Nanobody variants against NADH-quinone oxidoreductase subunit C

Target, NADH-quinone oxidoreductase subunit C from Hydrogenibacillus (possibly one domain of it): MAEAVPAEALLERLVSAIRTAVGPEAILEASVGPHLGPAPLLVVPPERLRAVLAFLRDEPAFRFDFLNTLHGIDRPPDRMEVFYYLQSMESGHAVALKVVVPREDPRLPSVADLYPAADWQEREAYDHFGLHFEGHPNLRRILLPDDWVGHPLRKDYAPHDEGV

Starting binder, a nanobody, numbered sequentially along the chain shown: QVQLQESGGGLEQPGGSLRLSCATSGVTVALSDVGWYRQAPGKQRELVATFDFFGKTKYADFVEGRFTISRDNAKNTVYLQMNGLRPEDTAVYYCHALRTSLITGDSDDYWGQGTQVTVSS

The predicted pose of the binder on its target:
């Protein structure tokens, strides 16, 4: 029976490996937090998100290949957050990532091409919070199916017309 | 150990200019909310200008476009360019840095020793 790696040890391995592979600026803050149980939490800047996720997914030592959860969190007055909970199906380890963006114009890269599960969850976060996921593959597919809803509230109601 | 050291104050004529600098160590300017406050004798300390974590600036109303906050992340330094100085700008000017944990929300704030700005009447 193999013993689970303690979250603190996993955190140290992750921080070291990510900073070596992606850069020292790839992690703004990291800890094991009571809100996440034993899984480490890493705060990653939006501009490093894709590189960090690709590394975590593809690196043989980690293989975080399953995106369990992606959701937005509103942090008034000035912040919006996106939370990613990843698991390795091989090891059973978990890691959480958080990205912090301005609340006023919340933008970050899409990761739907890295994790297919992100496709729907990014759309849901956009619908709920107005989070814009740049490069989302469904932008073209939304346009195709949206011939029927063609301009879902944006075109028919204009972007700055918040009334009916 | 965090240290903030202001410089660039002094005596100036009305309408003159000064450039304040705040050299920091032990805190990363690029990851902090940074700013300038001032305190005149017998007055409460008041905000002059801030530069938030995302790089957005805010100015107190009394600035009226005369002051500009900026930063140089490579030098870990914050600046306040003060133009159109008035006698009412006479105060000790303090550099401030606020580091808020993105995980816990706990904040640590740091203040410099201050630099005197005096504008003759």
């Amino acid at each position: 029976m193999a013993e689970a790696v303690p979250a603190e040890a996993l955190l140290e391995r992750l921080v070291s490996a990510i900073r070596t592979a992606v850069g020292p600026e790839a992690i703004l803050e990291a800890s094991v937090g009571p809100h996440l149980g034993p899984a480490p939490l890493l705060v990653v800047p939006p501009e490093r998100l894709r590189a960090v996720l690709a590394f975590l997914r593809d690196e043989p030592a980690f293989r975080f290949d399953f995106l369990n959860t992606l959701h937005g969190i509103d942090r008034p007055p000035d912040r919006m957050e996106v939370f990613y909970y990843l698991q390795s199906m091989e090891s059973g380890h978990a890691v959480a990532l958080k990205v912090v963006v301005p609340r006023e114009d919340p933008r970050l890269p899409s990761v739907a091409d890295l994790y297919p599960a992100a496709d729907w969850q990014e759309r849901e976060a956009y619908d709920h919070f107005g989070l814009h996921f740049e490069g989302h593959p469904n932008l073209r597919r939304i346009l195709l199916p949206d011939d029927w809803v063609g301009h879902p509230l944006r075109k028919d109601y204009a972007p700055h017309d918040e009334g009916v | 150990q965090v240290q903030l050291q202001e410089s660039g104050g002094g005596l100036e004529q009305p309408g003159g200019s000064l450039r304040l600098s705040c050299a920091t160590s032990g805190v990363t300017v690029a990851l902090s909310d940074v700013g300038w406050y001032r305190q005149a004798p017998g007055k409460q300390r008041e905000l002059v200008a801030t530069f938030d974590f995302f790089g957005k600036t805010k100015y107190a109303d009394f600035v009226e476009g005369r002051f500009t906050i900026s930063r140089d992340n490579a030098k870990n330094t914050v600046y306040l360019q003060m133009n159109g100085l008035r006698p009412e700008d006479t105060a000790v000017y303090y550099c401030h840095a606020l580091r808020t944990s993105l995980i816990t929300g706990d904040s640590d704030d740091y203040w410099g020793q201050g630099t005197q700005v005096t504008v003759s009447s």

Every structure and binding effect described here is computed, not measured at the bench.

1. p.Ile103Gln in the binder, when compared with the parent (here the starting design), is predicted to produce much looser binding. Ile103 sits in CDR3, where its side chain lies against Glu29, Ala30, Leu41 and Val43 of the target. The model offers no trustworthy placement for Gln103, so its new contacts cannot be read. A likely reason for the loss is polarity: an amide is a poor partner for a patch built largely from Ala, Leu and Val. The parent stays as it is.

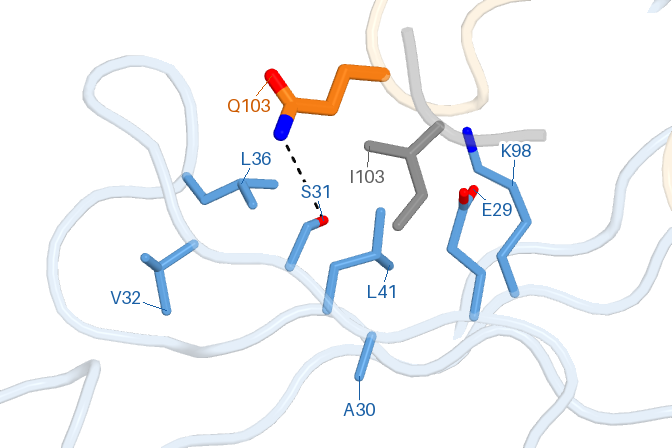
Close-up of p.Ile103Gln, with the old side chain in gray, the new one in orange and target residues, including Glu29, Ala30, Leu41 and Val43, in blue. Dashes in these pictures mark polar contacts in a single prediction; some don't hold up in repeat predictions, and the text doesn't count them.

2. p.Ser101Glu, applied to this binder, is predicted to yield a looser binder of the target. Ser101, also in CDR3, hydrogen-bonds to the target's Glu29. In the variant that bond is gone, and Glu101 holds its negative charge close to the negative charge of Glu29. Other contacts appear: the binder's Thr100 rests on Arg79 of the target, Leu102 reaches Glu29, and the backbone of Ile103 hydrogen-bonds to Glu29. These do not make up the difference, probably because the like charges repel. The parent is unchanged.

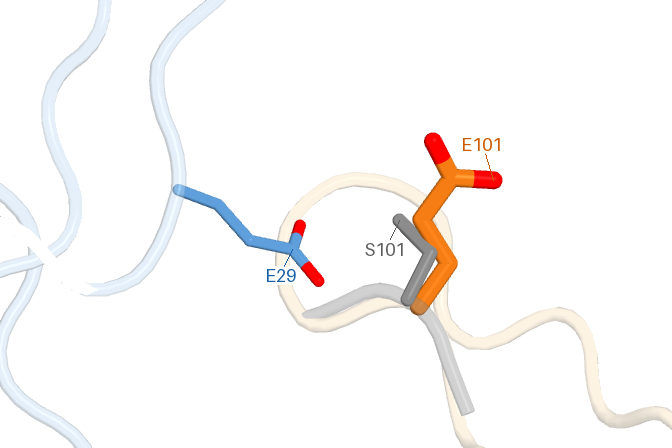
Close-up of p.Ser101Glu beside target residue Glu29.

3. Introduced into the binder, p.Phe53Met/p.Phe54Ile/p.Arg99Lys/p.Ser101Asn gives an affinity that is predicted to be severely compromised. In the parent, Phe54 of CDR2 covers the target's Arg79, Val100, Val101 and Pro102, while its neighbor Phe53 only grazes Leu28 and Arg79. In CDR3, Arg99 touches Glu29 lightly and Ser101 hydrogen-bonds to it. None of the four new side chains is placed reliably. Losing two aromatic rings from CDR2 may contribute, but the changes arrive together and the loss cannot be assigned to any one of them. The parent is kept.

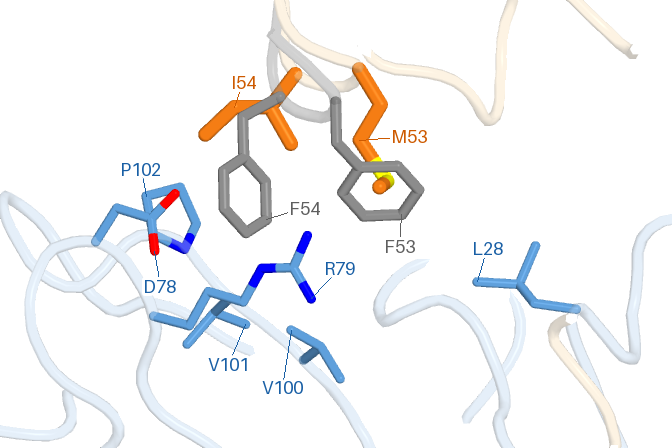
Close-up of p.Phe54Ile and p.Phe53Met, laid onto the parent's pose, with target residues Leu28, Asp78, Arg79, Val100, Val101 and Pro102.

4. With p.Phe53Met/p.Ser101Tyr/p.Leu102Gly/p.Ile103Leu on this binder, the target is predicted to be bound far more loosely. Leu102 matters to the parent in two ways: its side chain packs against Leu28 and Val43 of the target, and its backbone hydrogen-bonds to Glu29 and Lys98. Phe53, Ser101 and Ile103 make the contacts already described. The modelled pose of the variant is too uncertain to show what remains. Gly102 has no side chain with which to cover Leu28 and Val43, which is one plausible cause, though the four changes are not separated here. The parent stands.

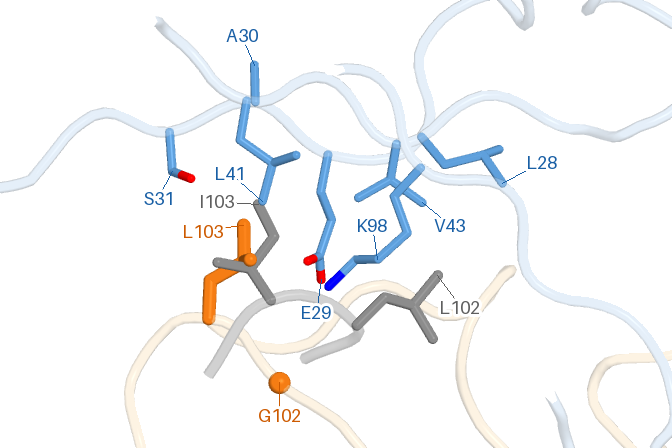
Close-up of p.Ile103Leu and p.Leu102Gly, with target residues Leu28, Glu29, Ala30, Leu41, Val43 and Lys98 among those drawn.

5. If p.Phe53Asn is made, the binder is predicted to bind the target much worse. This is a single change at a CDR2 position that makes only light contact with the target's Leu28 and Arg79. Asn53 is smaller and polar, and the model cannot settle where it goes. The parent's contacts at this position look too slight to explain so large an effect, so the cause remains open. The parent does not change.

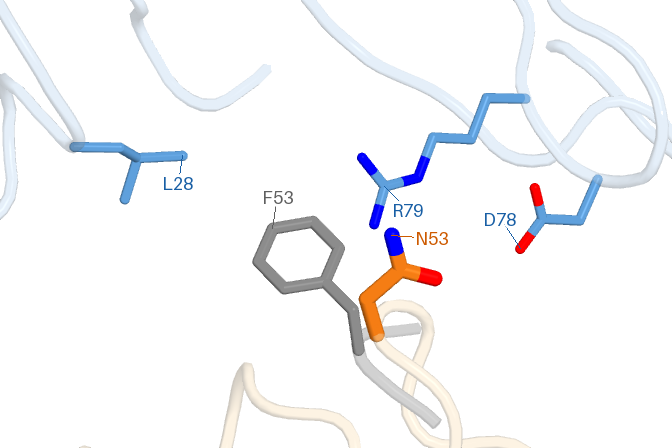
Close-up of p.Phe53Asn, laid onto the parent's pose, with target residues Leu28, Asp78 and Arg79.

6. p.Phe54Met in the binder, when compared with the parent, is predicted to produce much looser binding. Phe54 is the CDR2 residue that covers Arg79, Val100, Val101 and Pro102 of the target. Met is also hydrophobic and fairly large, yet the variant has no dependable pose. Hydrophobic character alone therefore seems not to be enough; the aromatic ring, which Met lacks, may be what suits this surface. The parent remains in place.

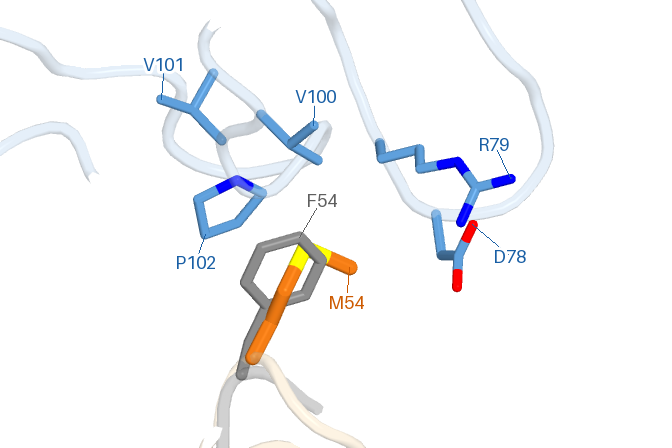
Close-up of p.Phe54Met, with target residues Asp78, Arg79, Val100, Val101 and Pro102.

7. p.Ser101Tyr, applied to this binder, is predicted to yield a tighter binder of the target. The hydrogen bond from Ser101 to the target's Glu29 is lost, and Tyr101 itself only brushes that residue. The neighbors do more: Leu102 now packs against Glu29, and the backbone of Ile103 hydrogen-bonds to it. Glu101 brought the same two gains in variant 2 and still came out behind. The difference is plausibly charge, since Tyr puts no negative group beside Glu29. This variant becomes the parent.

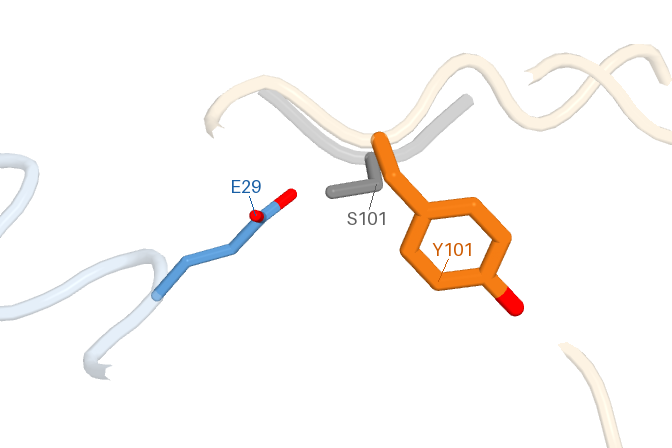
Close-up of p.Ser101Tyr beside target residue Glu29.

8. Introduced into the binder, p.Ala30Arg gives an affinity that is predicted to be improved. Ala30 is in CDR1 and has no steady contact with the target. Arg30 is long and positively charged, and in the model it forms a salt bridge with the target's Glu47. That pairing of opposite charges, where there was no contact before, is the likely source of the gain. The variant is carried forward as the new parent, with Tyr101 retained.

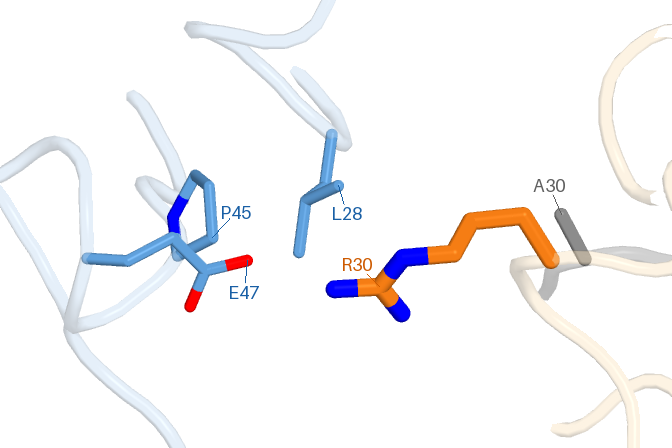
Close-up of p.Ala30Arg, with target residues Leu28, Pro45 and Glu47.

9. With p.Leu31Met on this binder, the target is predicted to be bound just as it is by the parent. Leu31, in CDR1, packs against Leu28 of the target; Met31 keeps that contact and adds Glu29. Elsewhere, the salt bridge between the binder's Arg30 and the target's Glu47 is no longer seen, and the binder's Asp33 comes close to the target's Asp78, which carries the same charge. The gain and the losses may simply offset each other. The parent is retained, with Leu31.

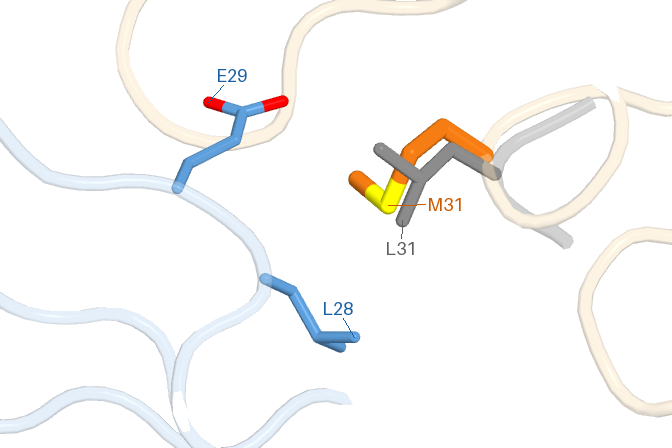
Close-up of p.Leu31Met, with target residues Leu28 and Glu29.

10. If p.Asp108Ser is made, the binder is predicted to bind the target equally well. Asp108 belongs to CDR3 but has no steady contact with the target, and neither does Ser108. The change removes a negative charge and shortens the side chain at a place where the target is not engaged, which fits the absence of an effect. The parent keeps Asp108.

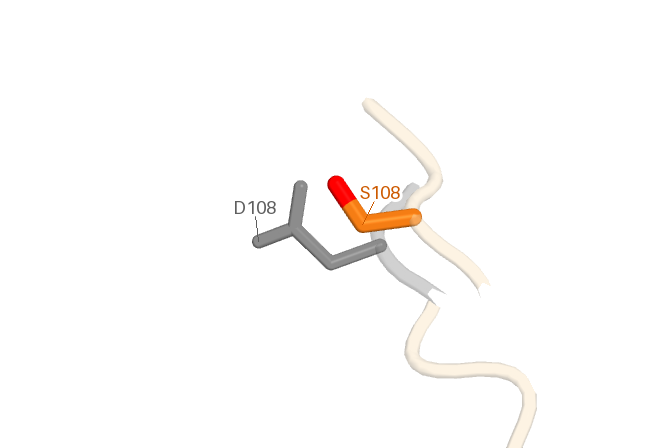
Close-up of p.Asp108Ser, where no target residue is close enough to be drawn.

11. p.Phe53Trp/p.Phe54Trp/p.Arg99Tyr/p.Ile103Lys in the binder, when compared with the parent, is predicted to produce much looser binding. In this parent, Phe53 packs against the target's Leu28, Phe54 covers Arg79 through Pro102 as before, and Arg99 forms a salt bridge with Glu29. Ile103 packs against Glu29, Ala30, Ser31, Leu41 and Val43, and its backbone hydrogen-bonds to Glu29. No new side chain is placed with confidence. Lys103 would bring a charge to a mostly hydrophobic patch, a probable handicap, but the separate contributions are unknown. The parent is unaltered.

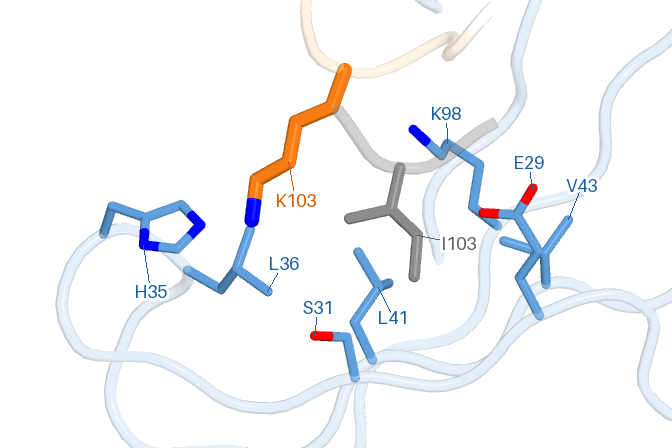
Close-up of p.Ile103Lys, laid onto the parent's pose, with target residues Glu29, Leu36, Leu41, Val43 and Lys98 among those drawn.

12. p.Phe54Asp, applied to this binder, is predicted to yield a far looser binder of the target. The ring that covers Arg79, Val100, Val101 and Pro102 gives way to a short, negatively charged side chain, and the model finds no pose worth trusting. Asp could in principle attract the positive Arg79, but it is a poor cover for two Val residues and a Pro, which probably matters more. The parent holds.

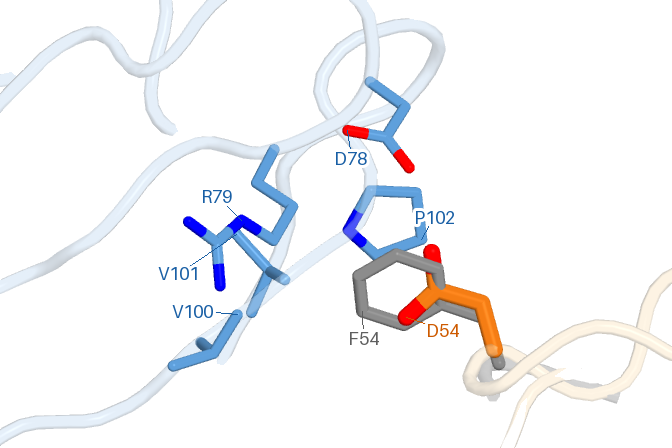
Close-up of p.Phe54Asp, laid onto the parent's pose, with target residues Asp78, Arg79, Val100, Val101 and Pro102.

13. Introduced into the binder, p.Leu31Met/p.Ser32Ala/p.Gly105Phe/p.Asp109Glu gives an affinity that is predicted to be improved. Met31 stays on the target's Leu28. Positions 32 (CDR1) and 109 (CDR3) have no steady contact before or after. Position 105, in CDR3, does change: Gly105 touches nothing, whereas Phe105 packs against Arg75. The salt bridge from Arg30 to Glu47 is absent here. Since Met31 alone makes no difference in variant 9, the new aromatic contact is a plausible source of the gain, though no variant isolates it. This variant becomes the parent.

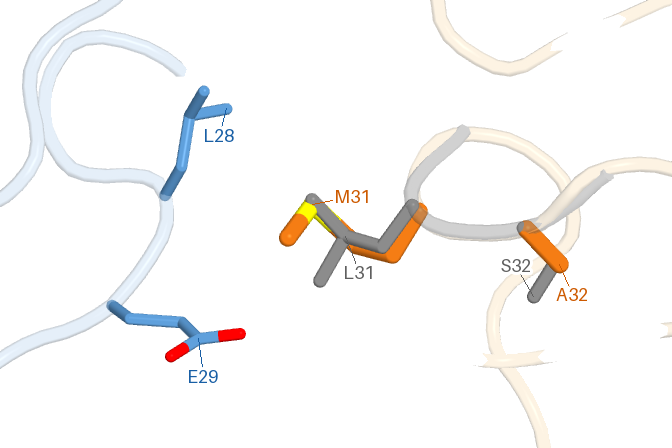
Close-up of p.Leu31Met and p.Ser32Ala, with target residues Leu28 and Glu29.

14. With p.Phe54Val on this binder, the target is predicted to be bound far more loosely. Val54 is hydrophobic, like the Phe it replaces, but much smaller and without a ring. The model gives it no settled position against Arg79, Val100, Val101 and Pro102. The likely problem is size: too little side chain to cover that surface. The parent is left as it was.

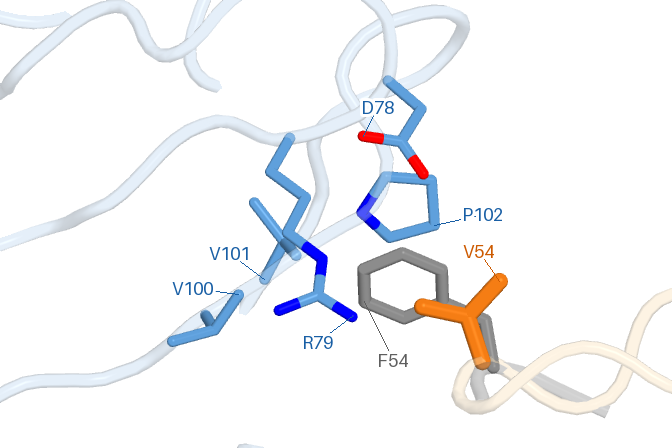
Close-up of p.Phe54Val, laid onto the parent's pose, with target residues Asp78, Arg79, Val100, Val101 and Pro102.

15. If p.Phe53Gln is made, the binder is predicted to bind the target much worse. Here the new side chain can be seen: Gln53 hydrogen-bonds to the target's Arg79, where Phe53 had only a slight touch on Arg79 and Leu28. At the same time, the binder's Leu102 loses its packing on Leu28. Less hydrophobic cover over Leu28 may be part of the answer, but these shifts are modest beside the size of the predicted loss. The parent keeps Phe53.

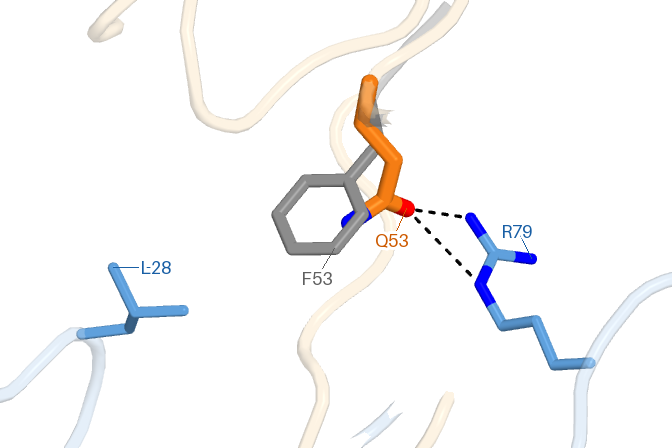
Close-up of p.Phe53Gln, with target residues Leu28 and Arg79.

16. p.Phe105Trp in the binder, when compared with the parent, is predicted to produce equivalent binding. Phe105 packs against Arg75 alone; Trp105 reaches Arg75, Arg79, Glu81 and Val100 and hydrogen-bonds to Glu81. The binder's Leu102 also gains Val100, and its Asp33 forms a salt bridge with Arg79 while sitting near the like-charged Asp78. The contacts do not explain why so many additions bring no predicted benefit. The parent keeps Phe105.

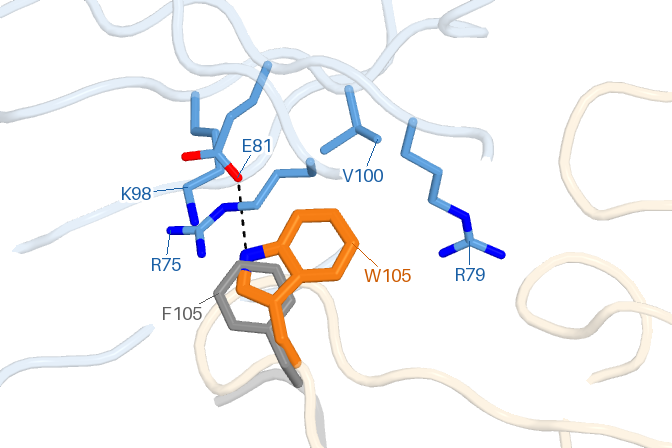
Close-up of p.Phe105Trp, with target residues Arg75, Arg79, Glu81, Lys98 and Val100.

The best design overall is therefore variant 13, which carries Arg30, Met31, Ala32, Tyr101, Phe105 and Glu109. It is predicted to bind far more tightly than the starting binder, and its interface is modelled with moderate confidence. Alongside the contacts already described, Lys56 in CDR2 forms a salt bridge with the target's Glu104.

Final binder: QVQLQESGGGLEQPGGSLRLSCATSGVTVRMADVGWYRQAPGKQRELVATFDFFGKTKYADFVEGRFTISRDNAKNTVYLQMNGLRPEDTAVYYCHALRTYLITFDSDEYWGQGTQVTVSS

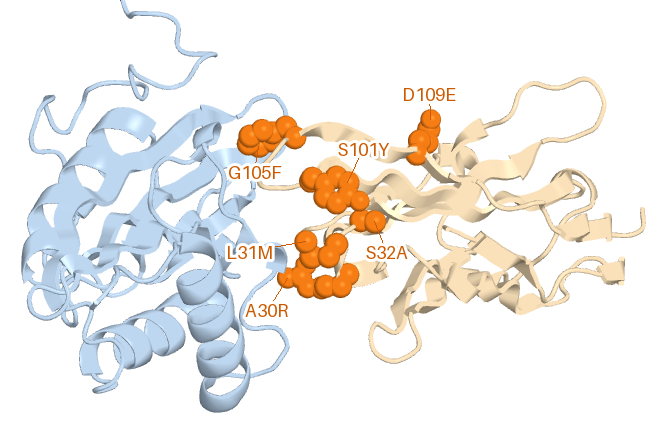
The whole final complex, with the target in pale blue, the binder in pale orange and the side chains that differ from the start as orange spheres.

What this target wants from a binder, as far as the predictions go, is aromatic cover from CDR2 and a hydrophobic CDR3 tip. Position 54 favors Phe over Arg79, Val100, Val101 and Pro102: Met, Val and Asp each bring a large predicted loss alone, while Ile and Trp fail only in company. Position 53 also favors Phe, with Asn and Gln both much worse, although its light contacts do not fully say why.

In CDR3, position 103 favors Ile against Ala30, Leu41 and Val43. Gln is the clear case to avoid; Leu and Lys are seen only in losing combinations. Leu102 and Arg99 are worth keeping for their contacts with Leu28, Val43 and Glu29, though neither is tested alone. Near Glu29, the predictions favor an uncharged Tyr101 and disfavor a negative side chain. At position 105, Phe and Trp perform alike, and an aromatic there is probably useful.

In CDR1, Arg30 is favored, although its salt bridge with Glu47 does not persist in the final model. Position 31 accepts Leu or Met over Leu28, and position 108, away from the target, tolerates Asp or Ser.